Client: The target is osmotically inducible protein OsmC, from Bdellovibrionales.

Target sequence: MKTVTTHSLGTDYQETLKIGDFEILLDSEVETGGGDKGPTPHDLLTGALLGCKSMTMRMYAKRKGWDLTGLKLSANQIKVDRKHTRFEVQIQFPDHLDQEQKDRLIDISGRCPVHLSIVGQVDIEAKEAPVD

Starting binder: GPRKIYDQAIELAKQAIEALKNGDAAGADRLLVEGDRKMDKIHKNKKARPLVYHFESLVTAFQMQYAFGESLEFLIELLEEDLEEFEEAVAS

The predicted pose of the binder on its target:
Amino acid sequence: MKTVTTHSLGTDYQETLKIGDFEILLDSEVETGGGDKGPTPHDLLTGALLGCKSMTMRMYAKRKGWDLTGLKLSANQIKVDRKHTRFEVQIQFPDHLDQEQKDRLIDISGRCPVHLSIVGQVDIEAKEAPVD
Amino acid sequence: GPRKIYDQAIELAKQAIEALKNGDAAGADRLLVEGDRKMDKIHKNKKARPLVYHFESLVTAFQMQYAFGESLEFLIELLEEDLEEFEEAVAS
Repeated sequence: MKTVTTHSLGTDYQETLKIGDFEILLDSEVETGGGDKGPTPHDLLTGALLGCKSMTMRMYAKRKGWDLTGLKLSANQIKVDRKHTRFEVQIQFPDHLDQEQKDRLIDISGRCPVHLSIVGQVDIEAKEAPVD
Repeated sequence: GPRKIYDQAIELAKQAIEALKNGDAAGADRLLVEGDRKMDKIHKNKKARPLVYHFESLVTAFQMQYAFGESLEFLIELLEEDLEEFEEAVAS
């Protein structure tokens, strides 16, 4: 897995994430003092979860020989309270899938690594790093 | 019967672990997919179905973790633990 670094662009919220050779701009909305030039960290977390579920469903379907043409996913992150976040994932299935196939795809989407990381034990540690 | 299929899937998963230990993740994937294909043949059997789905989840977890760049050491540990759980489910 790649090391992720950030670089502030000198504004209140704009950050450039460097992930290997990729760059992603983060920002906040104008109403909160941002530039609205990129997704928020909340949006990126929601996107990571949704992308992972889609990839997992498609890999499973490829193994089973199921055609997922027309599959569409969307998600929202909801703060239920200070210590409780809910992700609501909606899946629009193509009409040629039967109900058993749909139910299996929903279940297998819970095996995606990002889902498992979020609902599992998470240790987060911040440390001072040596100066280069 | 179903027990023979479970035993074949278990053996293929054990061979996949050995392939990983030899640095052959692509070979491990093929062995796990073969095991999944064997288990799928009995998914209509009502008593076998929970075990068929269990093995599908084992294979899917491996494939996604490998696709996301996990080390061979992690994949070996993951598969060893997941296979142990599958074997316990078969025995119960």

Consultant: The structures are computed, so every effect on binding is a prediction, not a measurement.

Client: Take D36E+E56F in the binder. D36, on helix 2, forms salt bridges with target R63 and K64. E56, on helix 3, contacts target Y60 and R63 and pairs with K64 and R104. How does this variant alter the interaction?

Consultant: The predicted interaction is greatly diminished, so the starting design remains the reference. E36 keeps its salt bridges, but F56 only rests against target Y60 and K64. Losing a negative charge among basic residues is the likelier cause.

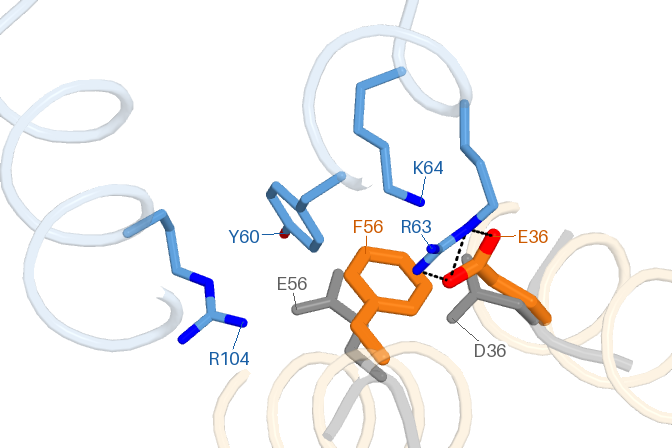
E56F and D36E beside target Y60, R63, K64 and R104, with old side chains gray, new ones orange and target residues blue. These views use one predicted model apiece and draw its polar contacts as dashes; some don't hold up in repeat predictions, and the text doesn't count them.

Client: Binder S57 hydrogen-bonds to target R111, and loop residue E70 grazes target M1. Does S57D+E70S tighten or loosen the modelled complex?

Consultant: It tightens the modelled complex and becomes the reference. D57 forms salt bridges with target R104 and R111, while S70 makes no lasting contact. The new charge pairing probably outweighs repulsion from nearby target D107, though the mutations aren't tested separately.

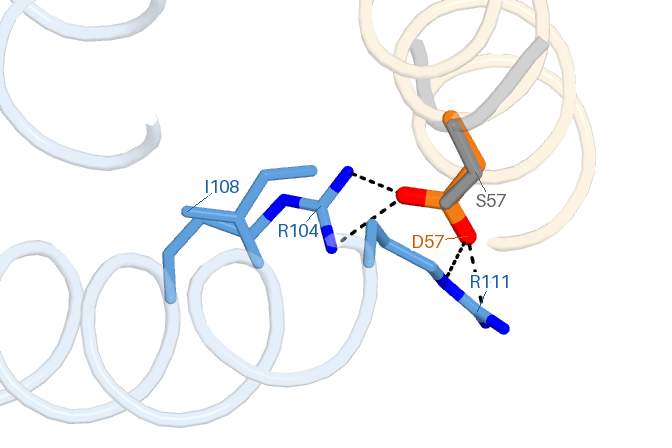
S57D beside target R104, I108 and R111.

Client: Binder M64 lies against target M55, T56, M59 and P113, and E56 pairs with target K64 and R104. Does E56W+M64V weaken or strengthen binding?

Consultant: It weakens predicted binding. W56 lies against target Y60 and K64 without salt bridges, and V64 falls short of M55. Aromatic surface seems a poor replacement for the acid.

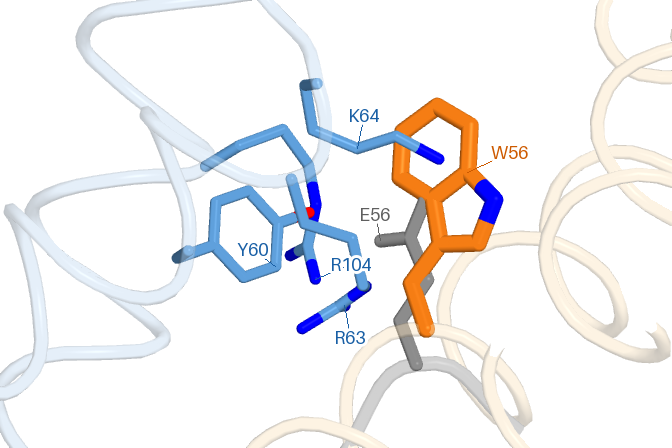
E56W beside target Y60, R63, K64 and R104.

Client: Binder D40 pairs with target K64, and V59 leans on target R63. Does D40N+V59D disrupt association?

Consultant: Yes, association is predicted to suffer. N40 keeps only a hydrogen bond to K64. Binder D59 and D29 now pair with target R63, but D36 loses it, so the added acid may merely rearrange partners around that arginine.

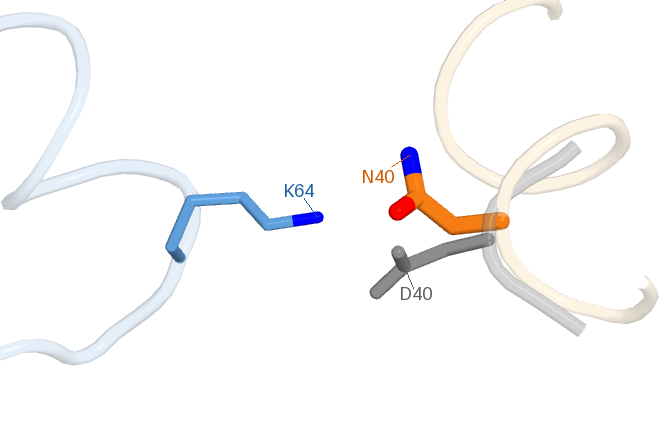
D40N beside target K64.

Client: Binder Q65 touches target P113, and E56 bonds to target Y60, R63, K64 and R104. Is E56D+Q65E favourable or unfavourable?

Consultant: Neither; it looks neutral in the prediction, and the reference stays. D56 keeps the hydrogen bonds and salt bridges, also pairing with R63, while E65 still touches P113. Charge apparently matters more than length at binder position 56.

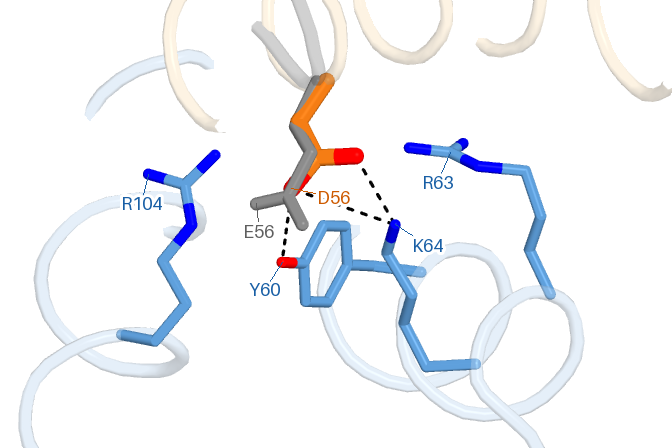
E56D beside target Y60, R63, K64 and R104.

Client: Binder D36 pairs with target R63 and K64, and M64 covers the patch around target M59. How does D36W+M64L alter the interaction?

Consultant: The modelled interaction is diminished. W36 rests on target Y60 and R63 but cannot form salt bridges, and L64 misses target M55. The lost charge is a plausible cause, though either mutation could contribute.

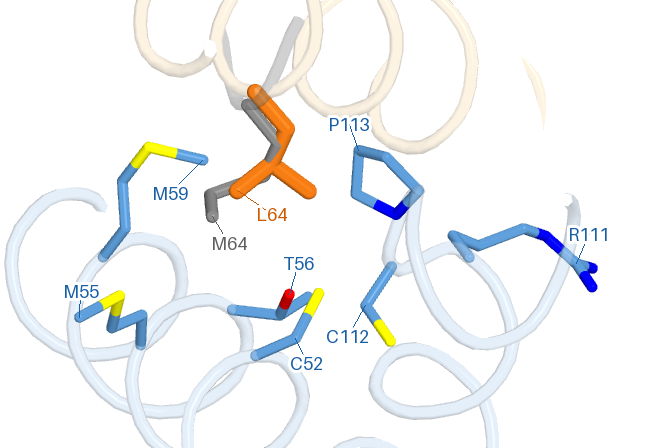
M64L beside target C52, M55, T56, M59, R111, C112 and P113.

Client: Binder A67 only brushes target M59, while E56 pairs with target K64 and R104. Does E56Q+A67V tighten or loosen the complex?

Consultant: It loosens the computed complex. V67 gains contact with M59, and Q56 keeps the hydrogen bonds to target Y60 and R63 but loses the salt bridges. Glutamine is nearly glutamate's shape, which again points to charge.

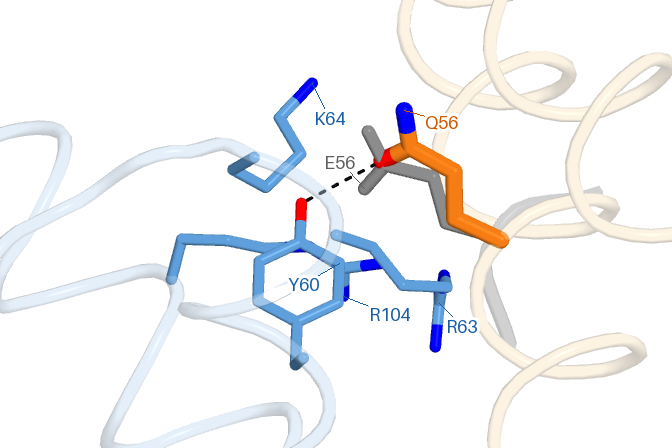
E56Q beside target Y60, R63, K64 and R104.

Client: Binder T60 hydrogen-bonds to target R63 and touches I108, near E56 and its basic partners. Does E56A+T60R weaken or strengthen binding?

Consultant: Predicted binding weakens sharply. The model cannot place this binder reliably, so there are no contacts to interpret. Removing an acid and adding a bulky positive residue opposite a basic surface could well cause repulsion or crowding.

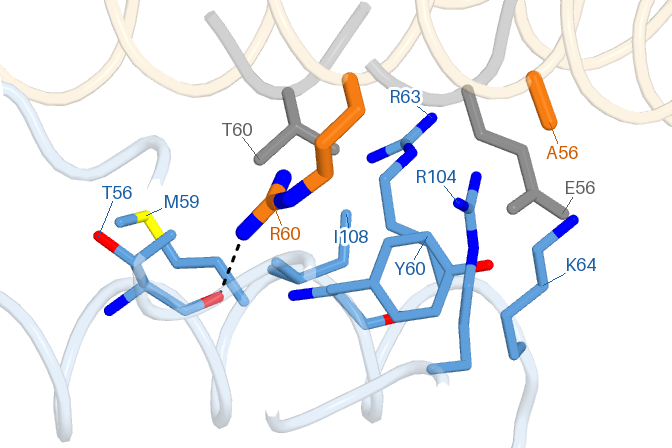
E56A and T60R with target T56, M59, Y60, R63, K64, R104 and I108.

Client: Binder D40 pairs with target K64, and D57 with target R104 and R111. Does D40W+D57S disrupt association?

Consultant: Yes, predicted association is severely disrupted. W40 lies against target K64 and W66, and S57 returns to hydrogen-bonding with R111. Both positions give up their salt bridges, and the tryptophan's contacts apparently don't compensate.

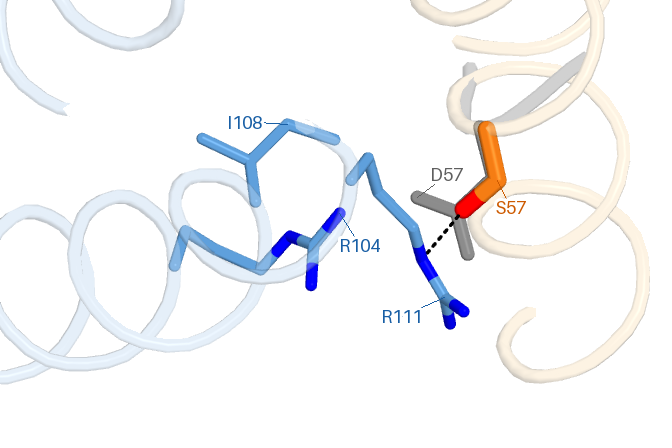
D57S beside target R104, I108 and R111.

Client: Binder V33 skims target R63, and E56 pairs with target K64 and R104. Is V33A+E56H favourable or unfavourable?

Consultant: Unfavourable, by prediction. A33 has no stable contact. H56 hydrogen-bonds to target Y60 and K64 but forms no salt bridge, suggesting that polarity alone is insufficient there.

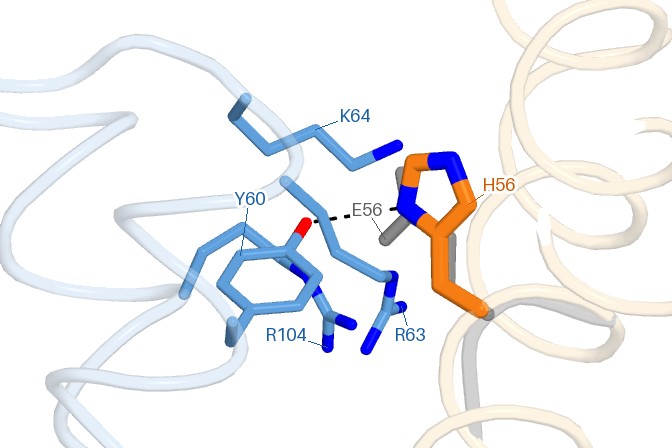
E56H beside target Y60, R63, K64 and R104.

Client: Binder E56 and D57 share target R104, and also pair with target K64 and R111, respectively. How does E56A+D57Y alter the interaction?

Consultant: The computed interaction is greatly diminished. A56 retains just a backbone hydrogen bond with target R63. Y57 hydrogen-bonds to target R104 and D107 and lies along I108 and R111, but that probably cannot replace the neighbouring acids.

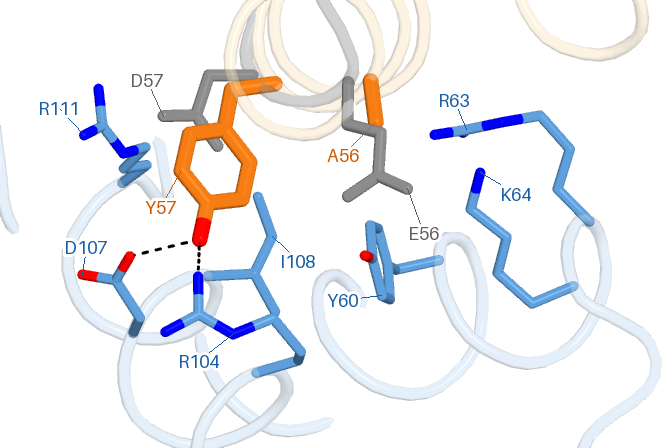
D57Y and E56A beside target Y60, R63, K64, R104, D107, I108 and R111.

Client: Binder I42, on helix 2, makes no regular contact with the target, and Q65 touches target P113. Does I42L+Q65H tighten or loosen the complex?

Consultant: Neither; the modelled complex is about as tight, and the reference stays. L42 remains out of contact, and H65 still meets P113. That contact seems to accept several polar side chains.

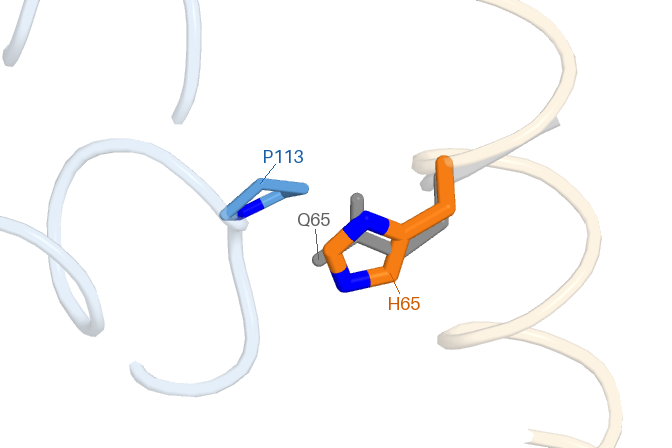
Q65H beside target P113.

Client: Binder R49, on helix 3, has marginal contact with target E100, and M64 spans target M55, T56, M59 and P113. Does R49K+M64F weaken or strengthen binding?

Consultant: It weakens predicted binding substantially. K49 pairs with E100, while binder Y53 loses its hydrogen bond there. F64 reaches target C52 but leaves M55. The rigid ring may fit poorly, although the contacts don't explain so large a drop.

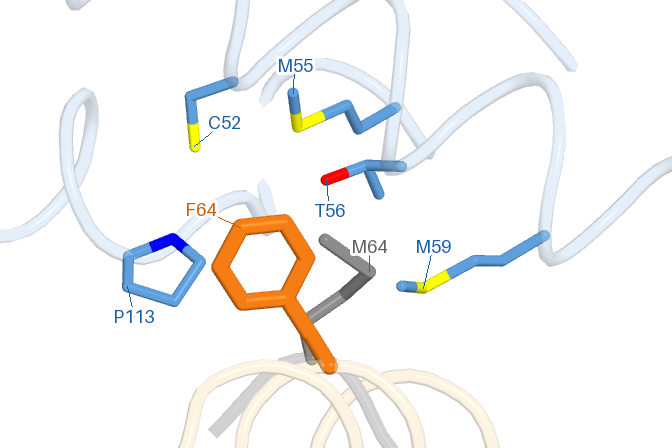
M64F beside target C52, M55, T56, M59 and P113.

Client: Binder V59 rests on target R63, and E56 pairs with target K64 and R104. Does E56A+V59A disrupt association?

Consultant: Yes, association is disrupted in the model. A56 touches only target Y60, and A59 hardly reaches R63. Lost salt bridges and thinner packing probably both count.

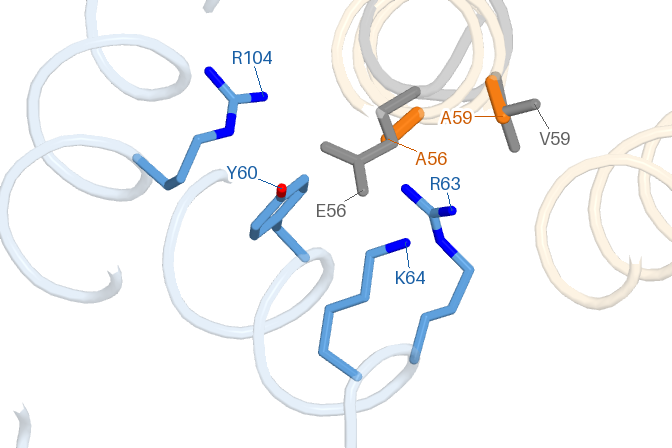
E56A and V59A beside target Y60, R63, K64 and R104.

Client: Binder M64 contacts target M55, T56, M59 and P113, and Q65 shares that proline. Is M64A+Q65E favourable or unfavourable?

Consultant: Favourable in the prediction, and it becomes the reference. A64 and E65 touch only P113, but binder A67 and F68 now settle against target M59, and G69 makes a backbone hydrogen bond with target M1. A smaller residue may let the helix end sit closer. Q65E appeared earlier in a neutral variant, as did the G69 bond, which hints at the alanine without isolating it.

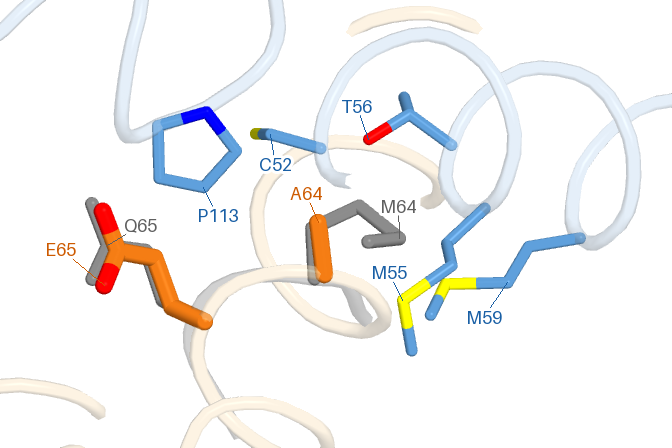
M64A and Q65E beside target C52, M55, T56, M59 and P113.

Client: Binder F68 now lies against target M55, M59 and P113, and E56 still pairs with target K64 and R104. How does E56Q+F68P alter the interaction?

Consultant: The predicted interaction is much diminished. Q56 again lacks salt bridges, P68 has no sustained contact, and binder A67 leaves M59. Besides removing the ring from a hydrophobic patch, proline may distort the end of helix 3.

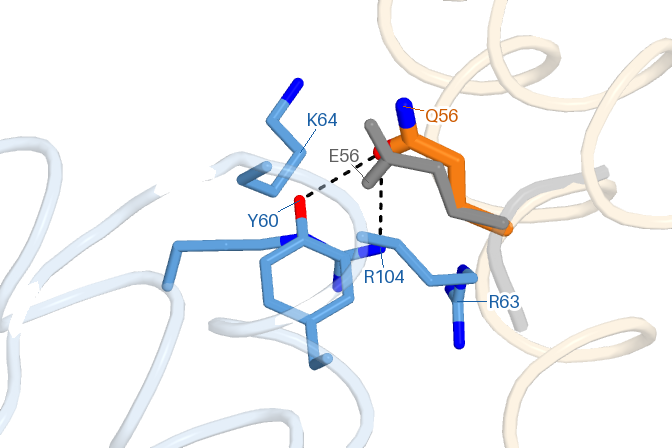
E56Q beside target Y60, R63, K64 and R104.

Client: Binder D36 pairs with target R63 and K64, and A64 touches target P113. Does D36E+A64E tighten or loosen the complex?

Consultant: It loosens the modelled complex considerably. E36 pairs only with R63. Binder E64 hydrogen-bonds to target T56 and presses against M59 and P113, while binder A67 loses M59. An unpaired charge in this mostly nonpolar patch is probably costly.

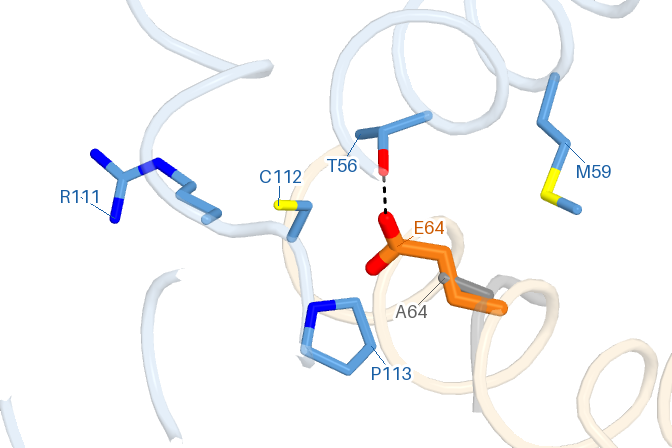
A64E beside target T56, M59, R111, C112 and P113.

Client: Binder V59 sits against target R63, and E65 against target P113. Does V59W+E65V weaken or strengthen binding?

Consultant: It is predicted to weaken binding greatly. V65 keeps the proline contact and W59 adds target Y60, but binder E56, T60 and Q63 all lose their hydrogen bonds with target R63. The large ring probably disturbs that network.

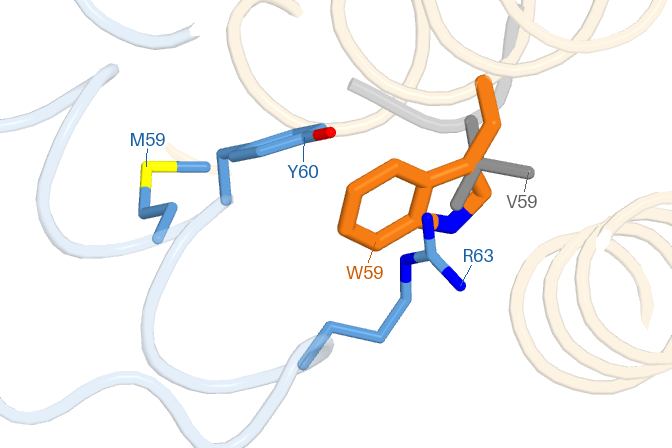
V59W beside target M59, Y60 and R63.

Client: Binder D57 pairs with target R104 and R111, and A64 meets only target P113. Does D57S+A64M disrupt association?

Consultant: Yes, predicted association is disrupted. S57 merely touches R111. Binder M64 regains target M55, T56 and M59, but binder A67 and F68 lose M59. Restoring these starting residues together supports the value of D57, A64 or both.

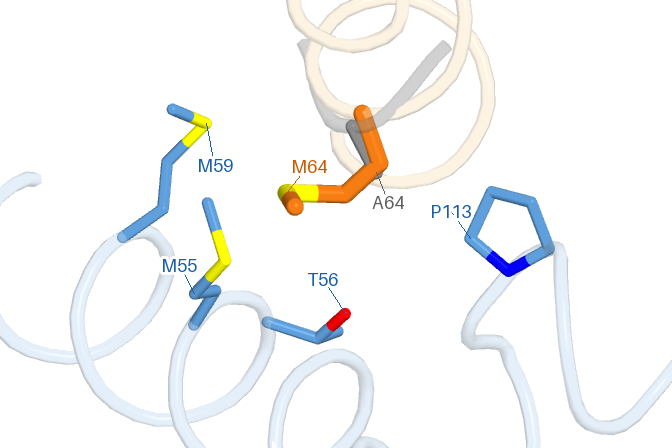
A64M beside target M55, T56, M59 and P113.

Client: Which design comes out best overall?

Consultant: The reference carrying S57D+M64A+Q65E+E70S. It is predicted to bind far better than the start, with a confidently modelled interface.

Final binder: GPRKIYDQAIELAKQAIEALKNGDAAGADRLLVEGDRKMDKIHKNKKARPLVYHFEDLVTAFQAEYAFGSSLEFLIELLEEDLEEFEEAVAS

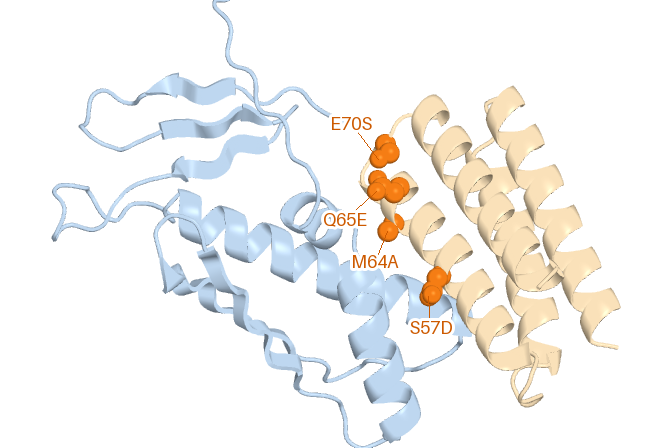
The final complex, with the target pale blue, the binder pale orange and side chains that differ from the start as orange spheres.

Client: What does this target want from a binder?

Consultant: The predictions favour acids facing its basic helical surface. Binder D36 and D40 meet target K64, with D36 also engaging R63, and D57 pairs with target R104 and R111. Binder position 56 has the most consistent evidence: glutamate or aspartate serves, while every variant without an acid there fares worse, though always alongside another mutation.

Around target R63, they favour a modest nonpolar side chain such as V59, with binder T60 and Q63 supplying hydrogen bonds. At the hydrophobic patch of target M55, M59 and P113, they favour alanine at binder position 64, leaving room for A67 and the ring of F68. Binder position 65 accepts glutamine, glutamate or histidine.

The predictions argue against trading interface acids for aromatic or neutral residues, and against adding acids indiscriminately, as at binder positions 59 and 64. They also disfavour variants with large rings at those positions, arginine at 60 or proline at 68. Matching charge and leaving neighbouring contacts intact appear to matter more than making any one side chain touch more of the target.